The target is a lipoprotein of the LppX/LprAFG family from Streptomycetaceae. Its binding site combines a largely hydrophobic face of strands with the helices around it, and has charged residues along the rim. The binder is a 67-residue minibinder that lays two helices across this site. All the structures and binding effects described here come from computational prediction, and none has been measured in a laboratory.

Target sequence: MTARGPASRRGWRRRTAVAVAGATLWFGTVACGSDEPAVETNGVEELPPDEIEERARTAATEAATVRLSGTVVAEGSAFRLDMRIGPEGGVGEVSMEDTTFELLRVGDDMYMRADAAFWETEGIPEELESDPTQKLDGKYVLVSPDDPAYAQLSGFTEKNALLESLLVLDGERTTGEESEVDGVRTIQLNAAEGDGGTLDVALEGTPYPLRLHRGGDAGDLRLTDWDQEFSLHPPADEEVVDYGDEVLPEDD

Starting binder sequence: MFSEKEKEFLLSIADAFEIFLDKIEKRIEKLMKKANSGEINIILNVFASKVKKMKKLIKEFKKELKK

Every mutation is in the binder. Each mutant is made from, and compared with, the best design so far, called the parent.

How would F17L change the interaction with the target? It is predicted to strengthen it. In the binder's first helix, Phe17 lies against the target's Val94, Ser95, Met96, Thr99 and Phe101, whereas leucine settles against Phe79 and Phe101. The binder's Phe2 and Leu10 also gain contact with the target's Val72. A smaller side chain that is still hydrophobic may let the helix sit more comfortably on the strands. This mutant becomes the parent.

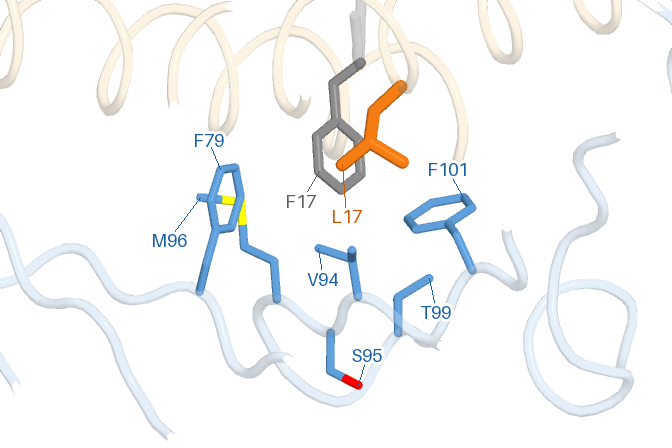
F17L near the target's Phe79, Met96 and Phe101, with the old side chain in gray, the new one in orange and target residues in blue. Throughout, dashed lines are the polar contacts of just the one model drawn; only those that persist from model to model count as bonds in the text.

Suppose someone swapped in K23Y. Would that be an upgrade for binding? No, it is a predicted downgrade. The binder's Lys23 forms a salt bridge with the target's Asp147 and rests against Val141, Val143 and Tyr243. The mutant cannot be placed reliably on the target, so its contacts are unknown. Losing the charge pair is a plausible cause, as is fitting a rigid ring where a flexible chain lay. Lys23 stays.

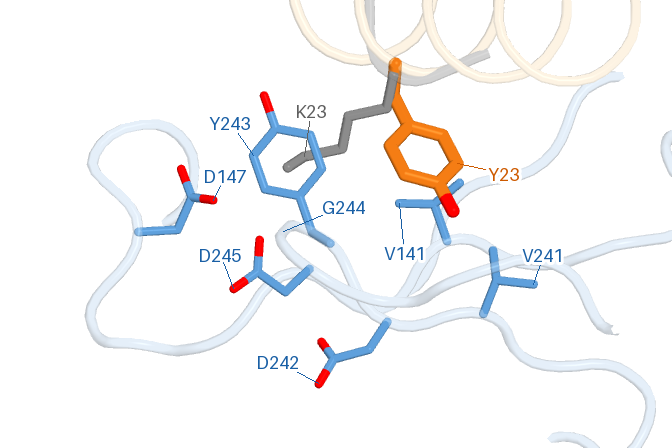
K23Y with the target's Val141, Asp147 and Tyr243.

Would E6Y strengthen how the binder grips the target? No, predicted binding stays roughly where it was. The binder's Glu6 touches the target's Val168 and forms a salt bridge with Arg214. Tyrosine gives up that bridge but lies against Leu166 and Arg214, so the new packing may offset the lost charge pair. The parent keeps Glu6.

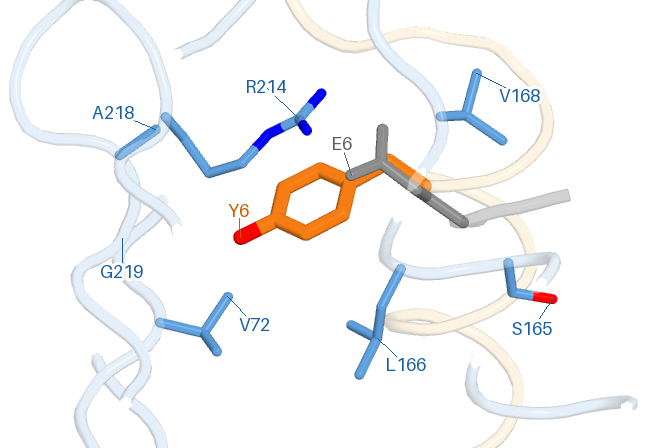
E6Y with the target's Leu166, Val168 and Arg214.

What would A14K do to the interaction? It is expected to weaken it greatly. The binder's Ala14 sits against the target's Phe79, and with lysine there the modelled complex has no dependable arrangement. A long, charged side chain probably finds neither room nor a partner where a methyl group meets an aromatic ring. Ala14 stays.

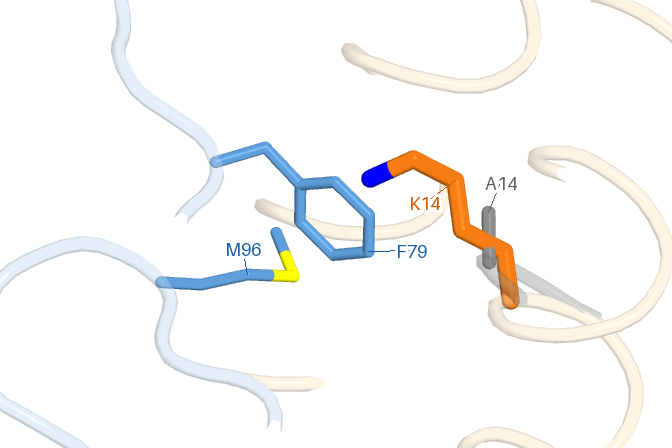
A14K with the target's Phe79 and Met96.

Suppose the binder carried F2L. Would that be an upgrade? No, the prediction is more of a wash. Phe2, in the loop that begins the binder, touches the target's Val72, Arg214 and Ala218, while leucine touches Ala74 instead. This end of the chain seems able to settle in more than one way. The parent is unchanged.

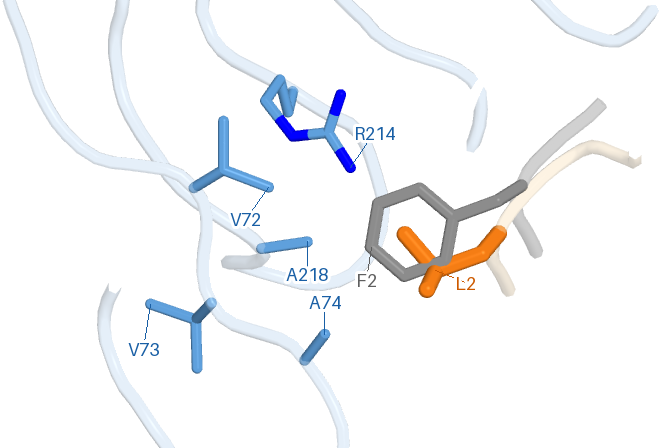
F2L with the target's Val72, Ala74, Arg214 and Ala218.

Would K34E tighten the binder's grip? No, computed binding remains about the same. Lys34, far along the binder's first helix, touches Asp251 in the target's acidic tail, and glutamate finds no lasting partner. Since even reversing the charge makes little difference, that contact probably contributes little. Lys34 is kept.

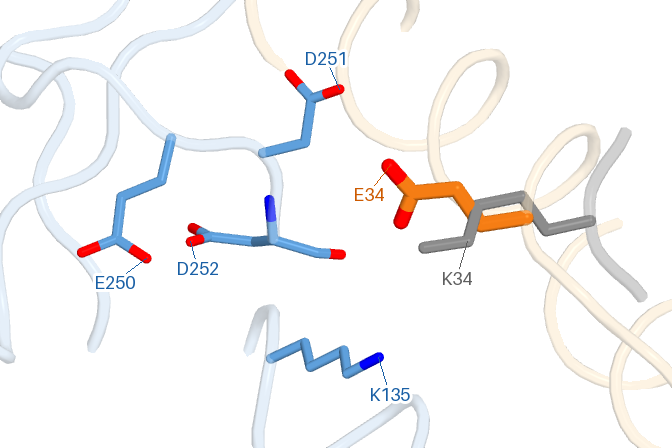
K34E with the target's Lys135, Glu250, Asp251 and Asp252.

How would M54H change the interaction? The prediction is that it would strengthen it. Met54, in the binder's second helix, lies against the target's Met96, Thr99 and Phe101. Histidine keeps those neighbours, reaches Phe118 and forms a hydrogen bond with Thr99. A ring that can both pack and hydrogen-bond plausibly suits this partly polar patch. This mutant becomes the parent.

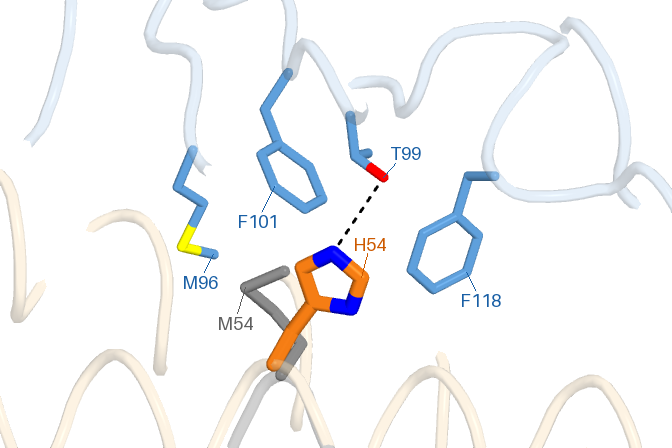
M54H with the target's Met96, Thr99, Phe101 and Phe118.

Suppose someone introduced F20E. Would binding benefit? No, it is predicted to be a major downgrade. Phe20, in the middle of the binder's first helix, nestles among the target's Phe101, Met112, Arg113, Ala114 and Val141. The glutamate mutant yields no trustworthy model of the complex. It likely loses the ring's packing and also pays to bury a charge in mostly nonpolar surroundings. Phe20 stays.

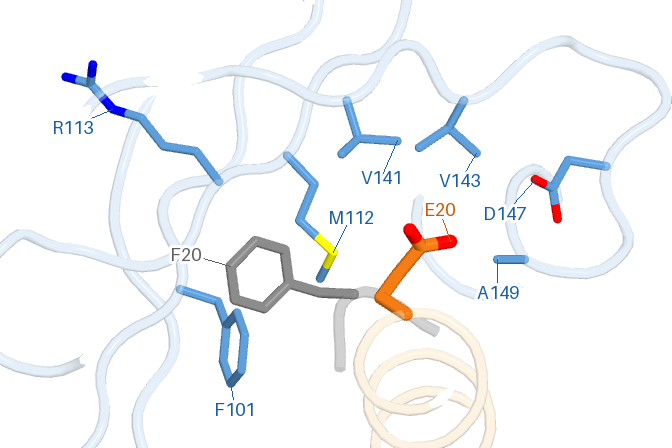
F20E with the target's Phe101, Met112, Arg113 and Val141.

Would R27W strengthen the binder's hold? No, it weakens the modelled grip. The binder's Arg27 only grazes the target's Val241, while tryptophan reaches Thr133, Leu136 and Tyr243. However, the binder's Leu31 and Phe47 both lose contact with the target's Leu136, and Phe47 also leaves Pro132. The large ring may be gaining its contacts at its neighbours' expense. Arg27 is retained.

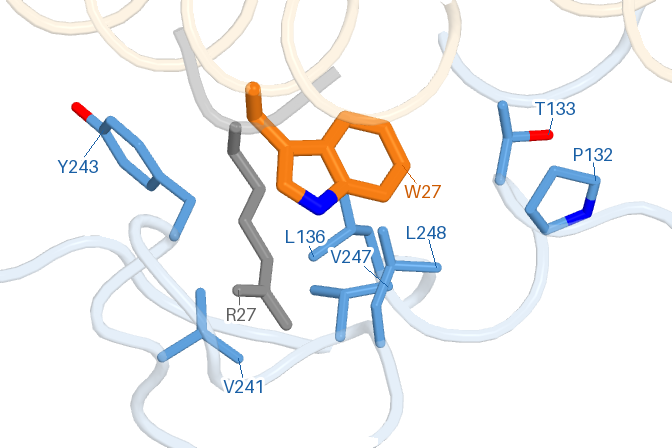
R27W with the target's Thr133, Leu136, Val241 and Tyr243.

How would F47Y, K50R and H54A together change the interaction? They are predicted to strengthen it. All three lie in the binder's second helix. Like the phenylalanine it replaces, Tyr47 touches the target's Trp119, Thr133 and Leu136. It loses Thr121 and Pro132 but adds a hydrogen bond to the backbone of Trp119. Arg50 does what lysine did, resting on the target's Phe118 and hydrogen-bonding to the backbone of Phe118 and Glu120. Ala54 gives up histidine's hydrogen bond and only brushes Thr99 and Phe101. This mutant alone cannot tell us which mutation helps, and all three pass into the new parent.

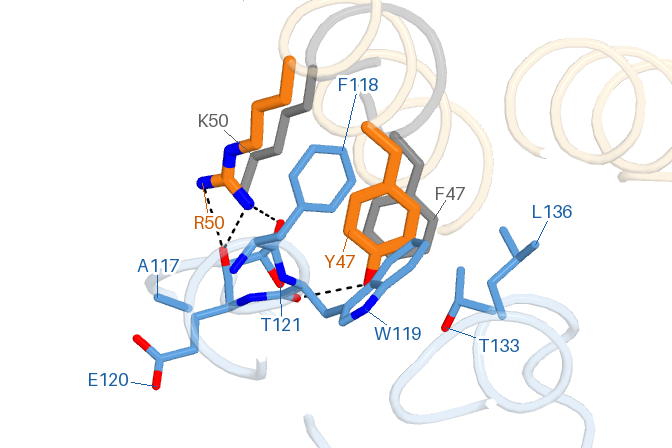
F47Y and K50R with the target's Phe118, Trp119, Glu120, Thr133 and Leu136.

Suppose someone put the phenylalanine back, with Y47F. Would that be an upgrade? No, it is a steep downgrade in predicted binding. The binder's Phe47 still lies against the target's Trp119 and Leu136, and trades Thr133 for Thr121, but it cannot hydrogen-bond to the Trp119 backbone. The two side chains differ only by a hydroxyl, which suggests that this bond matters a great deal in the present parent. Tyr47 stays.

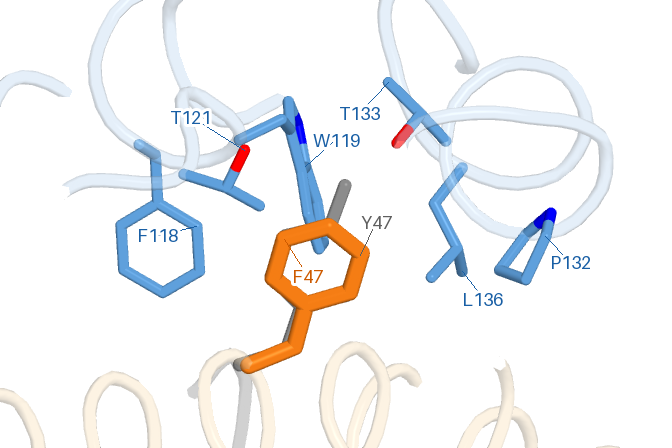
Y47F with the target's Trp119, Thr121, Thr133 and Leu136.

Would Y47H strengthen the grip on the target? No, it is predicted to weaken it sharply. The binder's His47 touches the target's Trp119 and Thr133 and forms a hydrogen bond with Thr133, but loses both Leu136 and the bond to the Trp119 backbone. Apparently not just any polar ring will do. Taken with the phenylalanine result, this suggests that tyrosine has the reach and the chemistry for that particular backbone bond. The parent is kept.

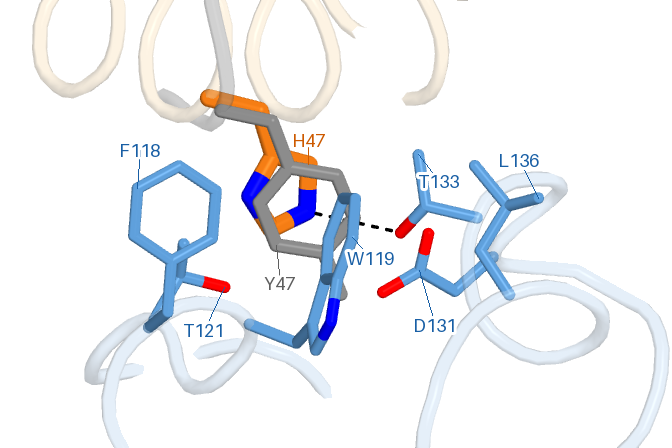
Y47H with the target's Trp119, Thr133 and Leu136.

What would K5R, E6V and R27Y together do to the interaction? They would weaken it, according to the prediction. In the binder's first helix, Lys5 has a salt bridge with the target's Glu164, whereas arginine hydrogen-bonds to that residue's backbone and touches Ser165 and Val168. Val6 loses the salt bridge with the target's Arg214 and makes only glancing contact. Tyr27 keeps the contacts that arginine has in this parent, with the target's Leu136 and Tyr243, and adds Val241. The lost charge pairs may contribute, although E6Y gave up the Arg214 bridge at no clear cost. No single mutation can be blamed, and none is carried forward.

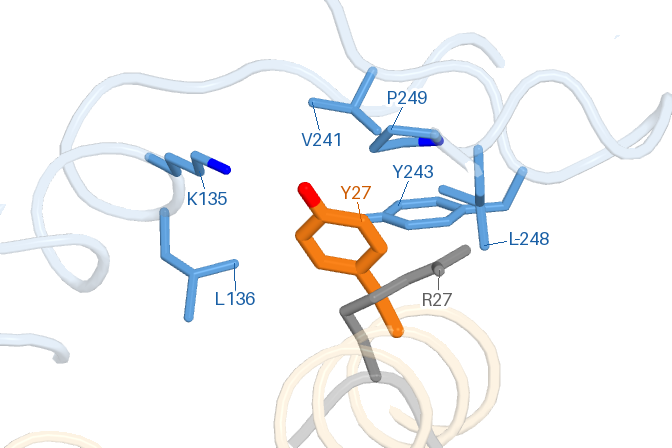
R27Y with the target's Leu136, Val241 and Tyr243.

Suppose someone combined F9L, F20W and L65S. Would that be an upgrade for binding? No, the computed result is a large downgrade. The binder's Leu9 keeps phenylalanine's contacts with the target's Phe156, Ser165 and Leu166 but loses Gly155 and Leu162. Trp20 touches the target's Met112, Arg113 and Ala114 but loses Phe101 and Val141. Near the binder's far end, Leu65 skims the target's Ala74, and serine skims Glu75 instead. A poorer fit at position 9 or 20 could explain the result, but the effects cannot be separated. The parent stands.

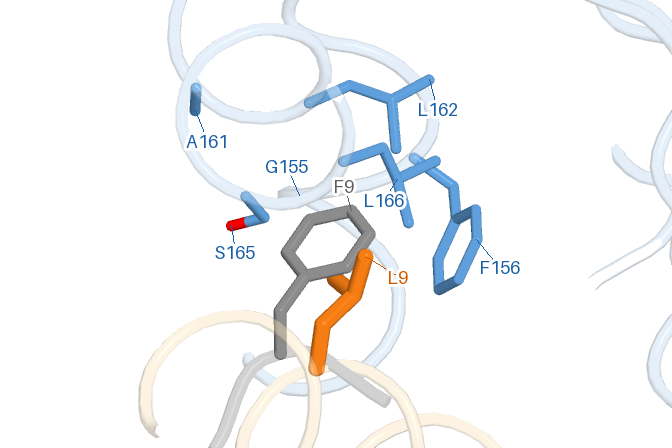
F9L with the target's Gly155, Phe156, Leu162, Ser165 and Leu166.

Would F9I strengthen how the binder grips the target? Yes, it strengthens predicted binding. The binder's Ile9 keeps phenylalanine's contacts with the target's Gly155, Phe156, Leu162 and Ser165, giving up Leu166. Further along the helix, the binder's Leu17 gains the target's Val94, and Phe20 gains Ala114. The compact, branched side chain may let the helix seat better, though the contacts do not settle the reason. Leucine was tried here only alongside other mutations, so the two cannot be compared directly. This mutant becomes the parent.

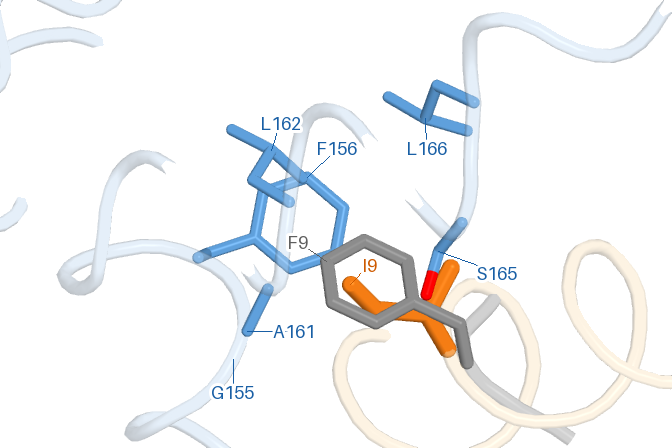
F9I with the target's Gly155, Phe156, Leu162 and Ser165.

The best design overall is this last parent, which differs from the start by F9I, F17L, F47Y, K50R and M54A. It is predicted to bind far better than the starting design, and its interface is modelled with confidence.

Final binder sequence: MFSEKEKEILLSIADALEIFLDKIEKRIEKLMKKANSGEINIILNVYASRVKKAKKLIKEFKKELKK

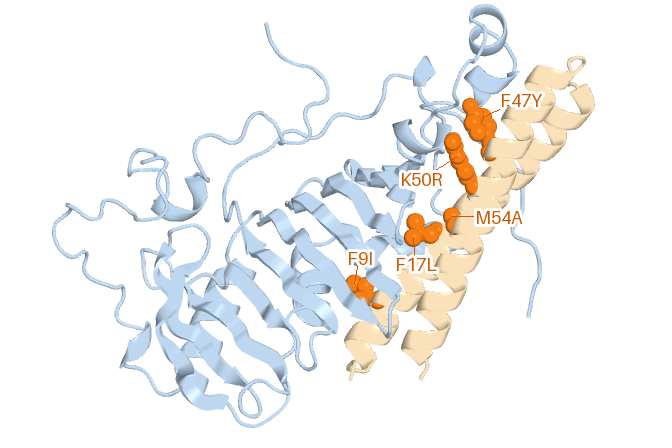
The whole final complex, with the target in pale blue, the binder in pale orange and the side chains that differ from the start as orange spheres.

For this target, the predictions favor a closely fitted hydrophobic face on the binder's first helix: isoleucine at 9 against the target's Phe156 and Leu162, a small residue at 14 near Phe79, leucine at 17 against Phe101, and phenylalanine at 20 against Phe101 and Met112. Beside that face they favor lysine at 23, paired with the target's Asp147.

On the second helix, the clearest predicted preference is for tyrosine at 47, hydrogen-bonded to the backbone of the target's Trp119. Lysine or arginine at 50 reaches the neighbouring backbone. Histidine improves on methionine at 54, yet the best design has alanine there, so that position remains unsettled. Binder positions 2, 6 and 34 tolerate the single mutations tried.

The predictions argue against charge at binder positions 14 and 20, tyrosine at 23, tryptophan at 27, and phenylalanine or histidine in place of Tyr47. They favor side chains that fit their local surface and reach the right polar partner, even when a larger residue would touch more of the target.